# Substitutions at a nanobody's interface with a TNase-like domain

The nanobody covers a surface of an Actinomycetes TNase-like domain-containing protein formed largely by strands, with neighbouring loops and part of a helix. The structures and binding effects described here all come from computational prediction rather than measurement.

Target sequence: MKALGGIATAAIAVLAAGGIKAALPGAPADPAGSEATATRVRVVVVLDGDTLRVEDLDGGDLGRVRLLGIDAPEVAHPPTPAECYSTEATEQLEQLAPVGSTVFLTTDIGQPDRDRYGRMLRYVDHAGTDAARELLAAGAARVYDTDQQLARETDFAAAAQDAHGAETGLWGNC

Starting nanobody: DVQLQESGGGLVQAGGSLRLSCAASGSISSFRAMGWWRQAPGKEREFVARIMIGGSTLLADSVKGRFTISIDSAENTLALQMNRLKPEDTAVYYCFAYDEDLYWGQGTQVTVSS

The predicted pose of the binder on its target:
């Protein structure tokens, strides 16, 4: 009963305020040619550079999202220390998917819906920008190889290659 | 399981200050993140501030420079110091905490009169 306290009983007002309205500037177009549908959610906590917690627009907890296709440096989990560039990666994800903002979650048909830890596996788009792609371009994460090719793999690989070649982010500081 | 209790809300004149506290039933050092959201009547819930394990803080743009989030280890509480309050800061303020689950408090009313 964790998300119910203090949330307006009139969840209908949240619907009228427009989680269903796809009018936000910079939202991705419905993915033409994709078998996936973008779902609008609100960011509650950014946990590290590839994981965030979200809720539906009525304030109901939806759990964690793991960004598809990337592996960001791990934050500290005592007694395990933080990896190099983990603070920077976390801060960058907070800028790309700001806490309190509405983002779009998109599934990949070739990938499981959730991982073994129960995290939703998603692409995260905010203001027309793919957060994972931008983290790779900034050198804030590495490409995470999957058994099945990702729908966005070409863009991710290109961004990562450019960041590595330019020694951007972790490539120049770790 | 985890219970969060907010305190320190009330009525204050514009330009004034309030300090909110959030007490947890267990040690607050066990959480990965704690923070504050608020909701004004007829508006969506709005992020205010959060603090991570390790001390990193984030504040919403609307409160930067006016609000400070902190942990008081001696009191086992999360605090939100709110300075230079404006009428638009009027809302119910909710504490949250995250470890593997997300916990919310019941809220405390802050009213800023002009």
């Amino acid at each position: 009963m964790k998300a119910l306290g203090g949330i307006a009983t009139a969840a209908i007002a949240v619907l009228a305020a427009g989680g269903i309205k796809a009018a936000l500037p910079g939202a991705p177009a419905d993915p033409a040619g994709s078998e996936a549908t973008a779902t609008r959610v609100r960011v509650v906590v950014v946990l590290d550079g590839d994981t965030l917690r979200v809720e539906d627009l009525d304030g109901g907890d939806l759990g964690r999202v793991r960004l598809l296709g990337i592996d960001a440096p791990e934050v500290a989990h005592p007694p395990t220390p933080a990896e190099c560039y983990s603070t920077e990666a976390t801060e960058q994800l907070e800028q790309l998917a700001p806490v309190g903002s509405t983002v779009f979650l998109t599934t990949d048909i070739g990938q499981p819906d959730r991982d073994r830890y129960g995290r939703m596996l998603r692409y995260v788009d905010h203001a027309g920008t793919d957060a994972a792609r931008e983290l790779l371009a900034a050198g804030a994460a590495r490409v995470y190889d999957t058994d099945q090719q990702l729908a966005r793999e070409t863009d991710f690989a290109a961004a990562a290659q450019d960041a590595h070649g330019a020694e951007t982010g972790l490539w120049g500081n770790c | 399981d985890v219970q969060l209790q907010e305190s320190g809300g009330g009525l204050v004149q514009a330009g004034g200050s309030l300090r909110l506290s959030c007490a947890a039933s267990g040690s607050i050092s066990s959480f990965r993140a704690m923070g504050w959201w608020r909701q004004a009547p007829g508006k969506e819930r709005e992020f205010v501030a959060r603090i991570m394990i390790g001390g990193s803080t984030l504040l919403a743009d609307s409160v930067k420079g006016r609000f400070t989030i902190s942990i008081d280890s001696a009191e086992n509480t999360l605090a939100l110091q709110m300075n230079r309050l404006k009428p638009e800061d009027t809302a119910v303020y909710y504490c949250f905490a995250y470890d593997e689950d997300l916990y919310w408090g019941q809220g405390t009313q802050v009213t800023v009169s002009s």

Numbering is sequential along each chain and follows no antibody scheme. All substitutions are in the binder.

In the starting framework, binder W37 rests against target R42 and V44, and binder F47 against target V99. Binder E44 and R45 form salt bridges with target R42 and E55, respectively. This design is the first running best.

## 1. S30G and M52D

In CDR1, S30 has no consistent target contact, while M52 in CDR2 rests against target L47. With S30G and M52D applied, predicted binding is greatly reduced. The variant cannot be placed reliably on the target. A carboxylate beside leucine is a plausible cause, although the glycine may contribute. Neither substitution is kept.

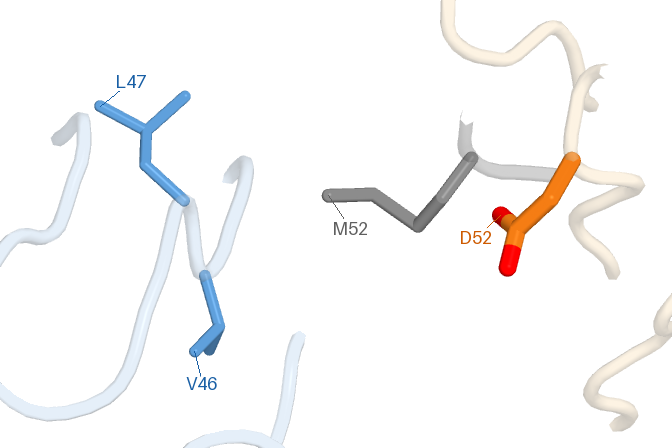
M52D beside target V46 and L47, with the old side chain gray, the new one orange and target residues blue. In every panel, a dashed line is a polar contact in that particular model; the discussion ignores those that don't recur across predictions.

## 2. L58V and Y103T

L58 in CDR2 contacts target V99, whereas Y103 in CDR3 has no regular partner. Together, L58V and Y103T neither help nor hurt computed binding. Binder V58 only grazes target E94, and binder T103 remains unengaged, suggesting that the original leucine contact is dispensable. The running best is unchanged.

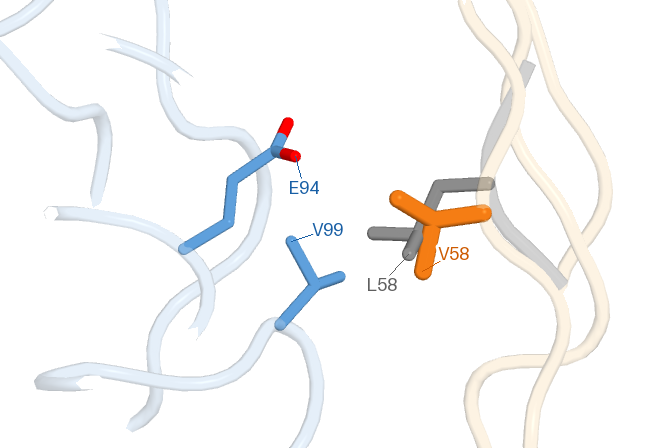
L58V with target E94 and V99.

## 3. R32Y and L58I

R32 in CDR1 brushes target L47, V75 and H77, and binder L58 lies against target V99. The R32Y/L58I variant's engagement with the target is predicted to fade sharply. No dependable bound arrangement emerges, so contacts cannot explain the loss. The starting design stays.

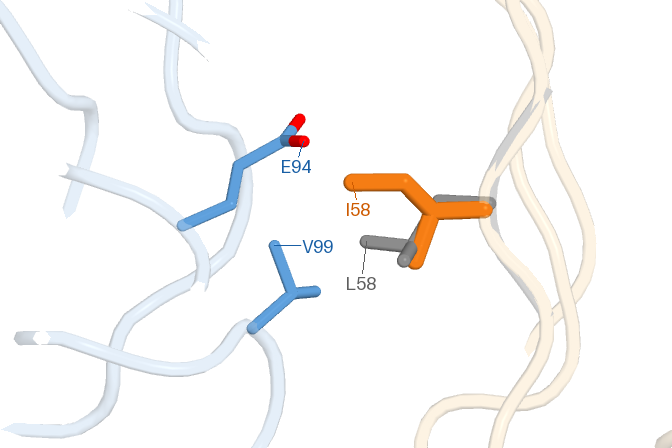
L58I overlaid on the earlier design's pose, near target E94 and V99.

## 4. A33V

A33 in CDR1 only just reaches target V45. With A33V applied, modelled binding is enhanced. The valine sits firmly against target V45, while binder M52 gains contact with target T90 and binder L58 loses it with target V99. The larger nonpolar side chain probably fills space over the hydrophobic strand. This variant becomes the running best.

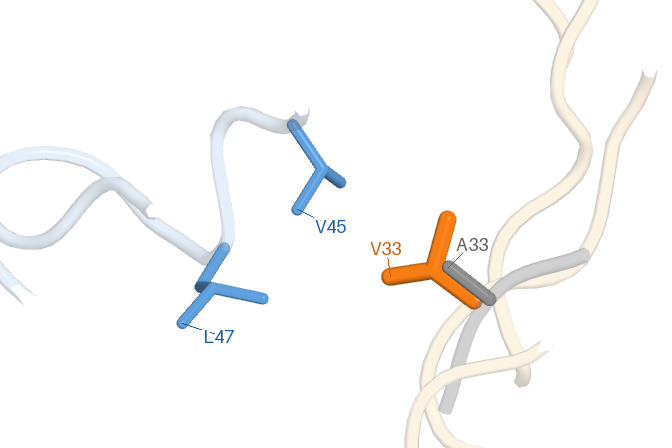
A33V with target V45 and L47.

## 5. Y98E and E100D

In CDR3, Y98 lies against target L47 and R53, and binder E100 makes a backbone hydrogen bond to that arginine. The combination of Y98E and E100D greatly helps predicted binding.

Binder E98 preserves the tyrosine's contacts and adds salt bridges to target R53 and R64. Binder D100 keeps the hydrogen bond and also pairs with target R64. Elsewhere, binder L102 gains target D61, binder M52 loses target T90, and binder R32 lies near the like-charged target R64. Charge complementarity probably drives the improvement, though neither substitution can be credited alone. Both enter the running best.

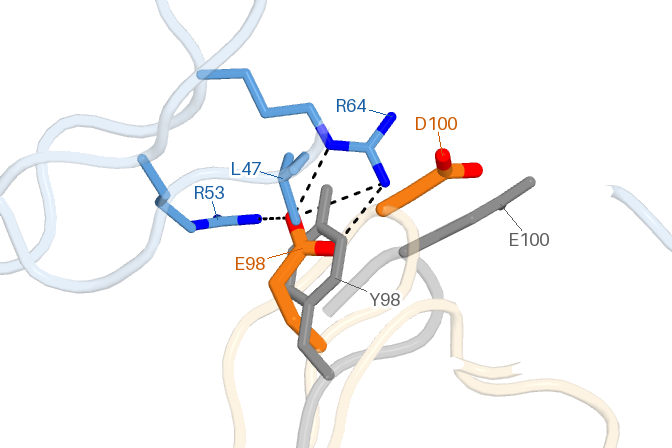
Y98E and E100D with target L47, R53 and R64.

## 6. D101R

D101 in CDR3 makes only glancing contact with target R53. The D101R variant's engagement is expected to remain steady. The new arginine makes the same marginal contact, suggesting that this position is too peripheral for its charge to matter much. It is not adopted.

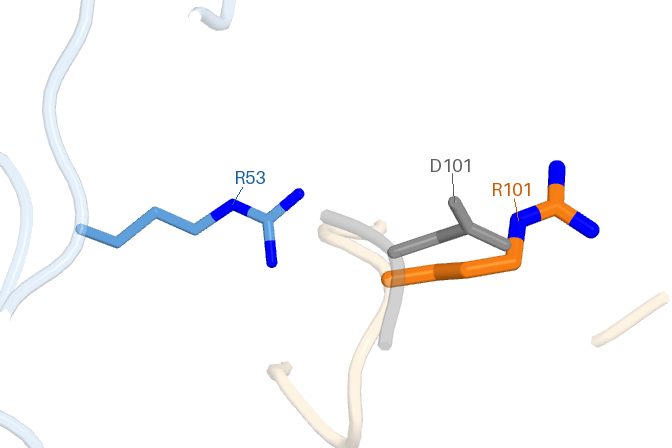
D101R with target R53.

## 7. R32Y and E98Y

Binder R32 now forms a salt bridge with target D48, contacts target H77 and lies near target R64. Binder E98 pairs with target R53 and R64. With R32Y and E98Y applied, predicted binding drops steeply.

Binder Y32 retains target H77 and binder Y98 contacts target L47 and R53, but the salt bridges disappear, as does that between binder D100 and target R64. Binder M52 and L102 also lose target L47 and D61, respectively. Lost charge pairing is the likely cause, and the variant is discarded.

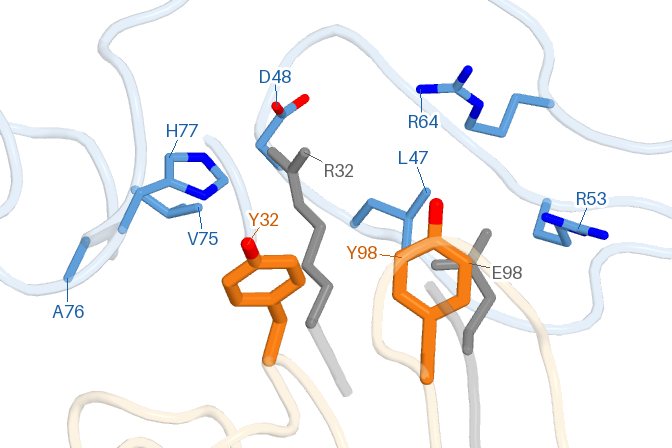
E98Y and R32Y with target L47, D48, R53, R64 and H77.

## 8. M52F and I53P

In CDR2, M52 and I53 contact target L47 and P78, respectively. Introduced together, M52F and I53P help computed binding. Binder F52 spans target L47 and T90, binder P53 has no lasting contact, and binder R32 gains a hydrogen bond to the backbone of target L47. The ring may fit better between strand and helix, while proline may shape the loop; their effects are not separated. Both are carried forward.

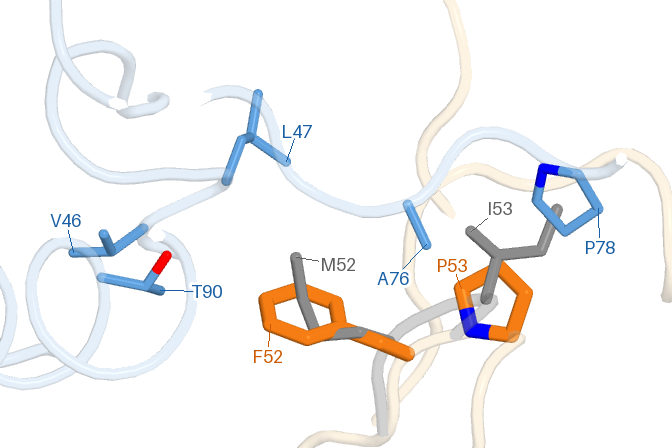
M52F and I53P with target V46, L47, P78 and T90.

## 9. R32A and E98S

Binder R32 lies along target L47 and bonds to its backbone, while binder E98 bridges target R53 and R64. The R32A/E98S variant's modelled engagement falls sharply. Both short side chains merely skim the target, and binder W37 loses contact with target G100. The replacements probably lack the reach and charge to sustain the polar interactions. The running best stands.

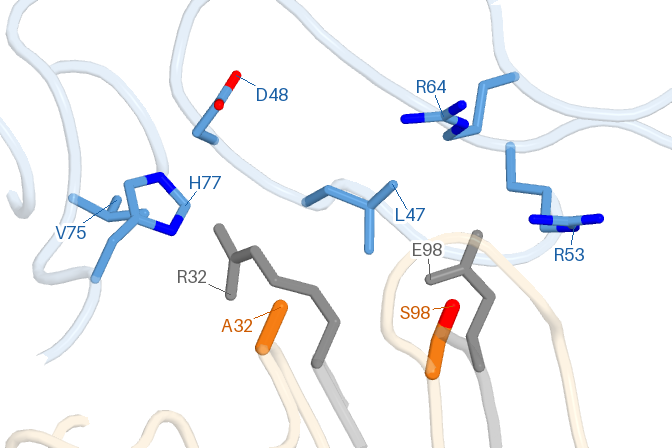
E98S and R32A with target L47, D48, R53 and R64.

## 10. R32V and F96Y

Binder R32 bonds to the backbone of target L47, and F96 in CDR3 covers target V45. With R32V and F96Y applied, binding is predicted to be reduced. The tyrosine still covers target V45, but the valine only brushes target L47 and R64. Binder D100 loses its salt bridge, and binder L102 parts from target D61. Valine's inability to replace the arginine's hydrogen bond may contribute, though a cost from tyrosine is not excluded. Neither is retained.

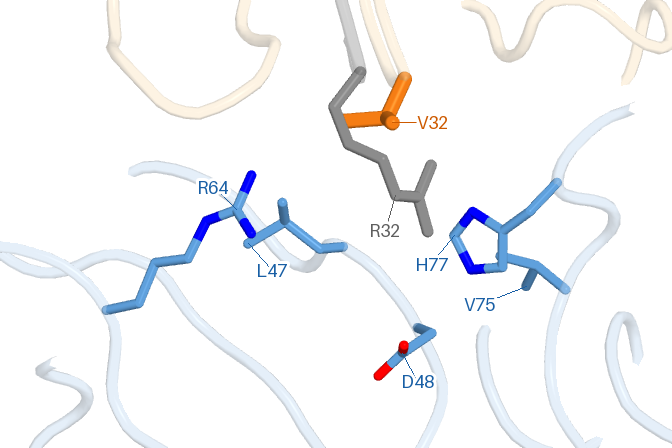
R32V with target L47, D48 and R64.

## 11. R32Y and L58Y

Binder R32 engages the backbone of target L47, while binder L58 now rests on target E94. Combining R32Y and L58Y severely hurts predicted binding. Binder Y58 maintains the leucine's contact, whereas binder Y32 lies against target R64 without the backbone bond. This points tentatively to position 32, although the contacts do not explain the size of the loss. The variant is set aside.

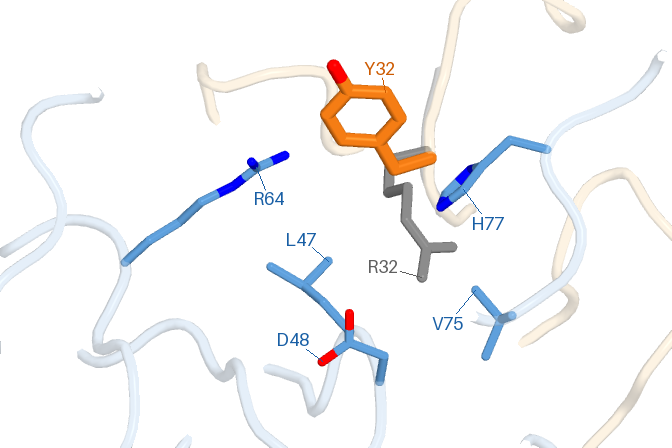
R32Y with target L47, D48 and R64.

## 12. R32A and F52Y

Binder R32 and F52 both contact target L47, and the phenylalanine also reaches target T90. The R32A/F52Y variant's engagement is expected to weaken. The tyrosine keeps target T90 and hydrogen-bonds to target E94 and the backbone of target V46, while the alanine only grazes target L47 and R64. The new bonds apparently fail to offset the looser hold on target L47. The running best is unchanged.

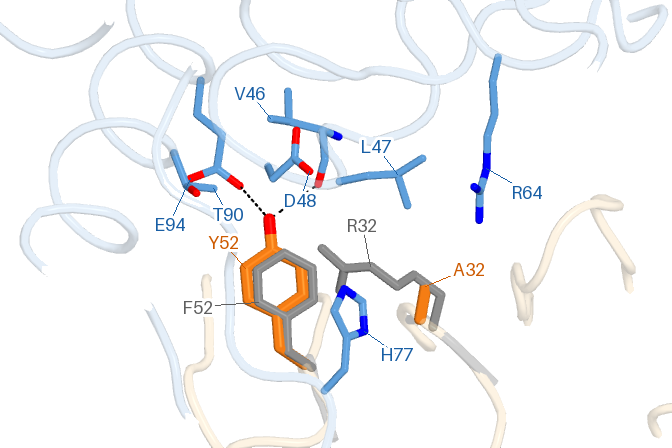
F52Y and R32A with target V46, L47, R64, T90 and E94.

## 13. F52D

Binder F52 sits against target L47 and T90. With F52D applied, computed binding is reduced. The aspartate gives up both contacts and scarcely reaches target V75.

Binder R50 exchanges its salt bridge with target E94 for hydrogen bonds to the backbone of target V46 and L47, and binder P53 meets target P78. Binder R32 loses its backbone bond, and binder W37 loses target G100. This isolated substitution suggests that nonpolar bulk at position 52 also supports the surrounding interface. Phenylalanine stays.

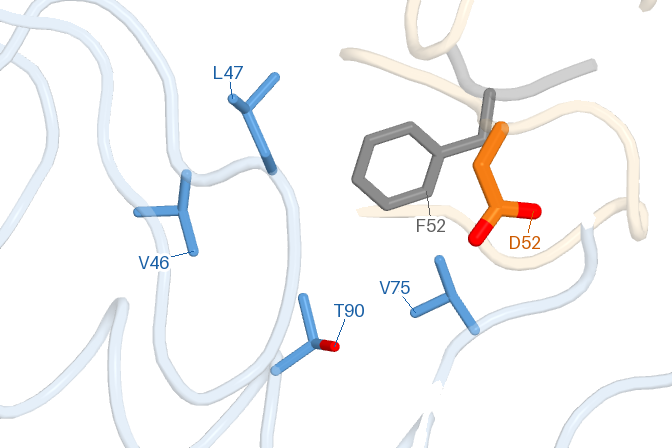
F52D with target V46, L47, V75 and T90.

## 14. F52I and E98M

Binder F52 contacts target L47 and T90, and binder E98 pairs with target R53 and R64. Together, F52I and E98M greatly hurt modelled binding.

The isoleucine has no stable contact, while the methionine touches target V45, L47, R53 and R64 without salt bridges. Binder S56 gains a hydrogen bond to target E91, but binder R32 loses its backbone bond and binder L102 loses target D61. Broader nonpolar contact seems unable to make up for losing both charge and ring. Neither substitution is kept.

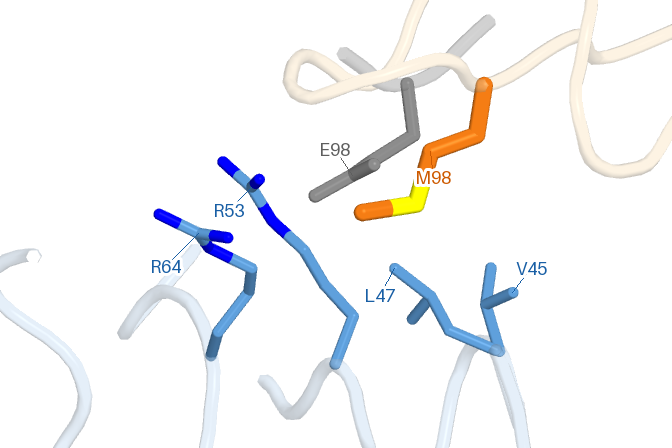
E98M with target V45, L47, R53 and R64.

## 15. E98R and L102R

Binder E98 bridges target R53 and R64, and L102 in CDR3 lies against target V44, R53 and D61. The E98R/L102R variant's predicted engagement declines steeply. Its position on the target is uncertain, plausibly because the added positive charges repel the target's arginines. The running best stands.

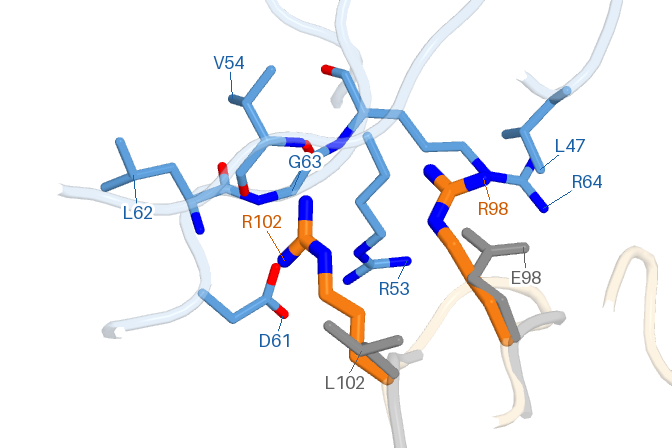
L102R and E98R overlaid on the earlier design's pose, with target L47, R53, D61 and R64.

## 16. R50E

R50 in CDR2 forms a salt bridge with target E94. With R50E applied, expected binding is greatly reduced. No reliable complex is obtained, probably because an attractive pair becomes a repulsive pair of glutamates. Arginine is retained.

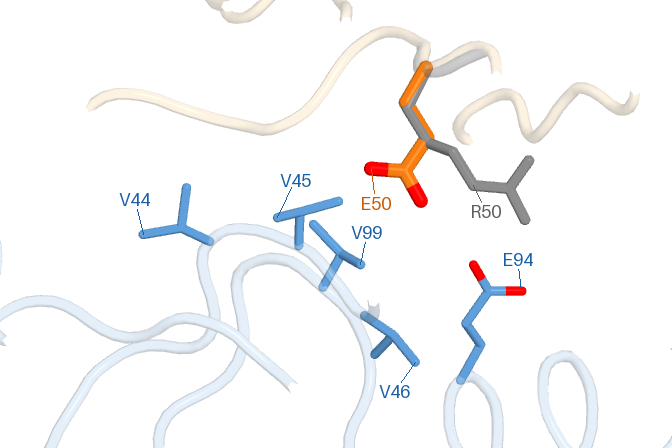
R50E overlaid on the earlier design's pose, with target V46, E94 and V99.

## 17. F52D and L102T

Binder F52 covers target L47 and T90, and binder L102 contacts target V44, R53 and D61. The pairing of F52D and L102T severely hurts predicted binding. The bound arrangement is unresolved. Since the loss exceeds that from F52D alone, the smaller, polar threonine probably removes further useful contact. Neither is adopted.

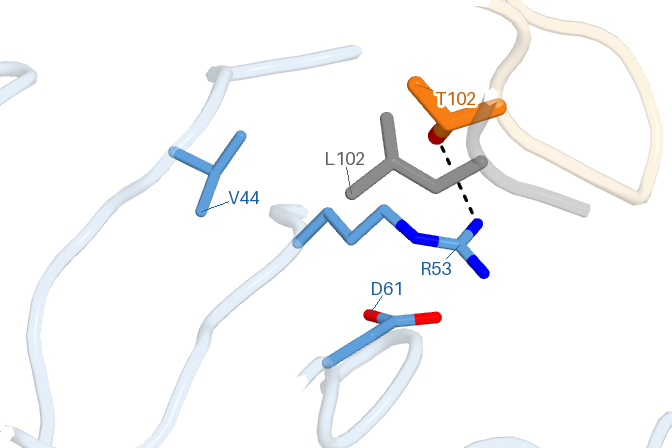
L102T with target V44, R53 and D61.

## The resulting design and the target's preferences

Variant 8 is the overall best. It carries A33V, M52F, I53P, Y98E and E100D, has a confidently modelled interface, and is predicted to bind far better than the starting nanobody.

Final sequence: DVQLQESGGGLVQAGGSLRLSCAASGSISSFRVMGWWRQAPGKEREFVARIFPGGSTLLADSVKGRFTISIDSAENTLALQMNRLKPEDTAVYYCFAEDDDLYWGQGTQVTVSS

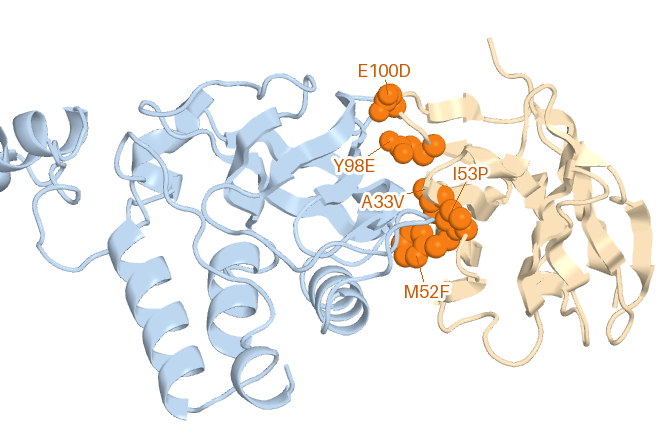
The final complex, with the target pale blue, the binder pale orange and side chains that differ from the start as orange spheres.

The predictions favor nonpolar cover for the target's V44–L47 strand: valine at binder position 33, phenylalanine at 52 and probably leucine at 102. Binder W37, F47, F96 and W104 extend this hydrophobic face, although none is varied alone.

Around it, they favor complementary charges, with acidic side chains at binder positions 98 and 100 facing target R53 and R64, and arginine at binder position 50 facing target E94. Arginine also appears preferable at binder position 32, where it reaches the backbone of target L47. Every variant replacing it fares worse, but each carries another substitution.

Binder positions 101 and 103 tolerate the changes tried, as does 58 with valine. The predictions argue against acidic residues at binder positions 50 and 52, against surrendering the negative charge at 98, and against pointing arginines from 98 and 102 toward the target's own.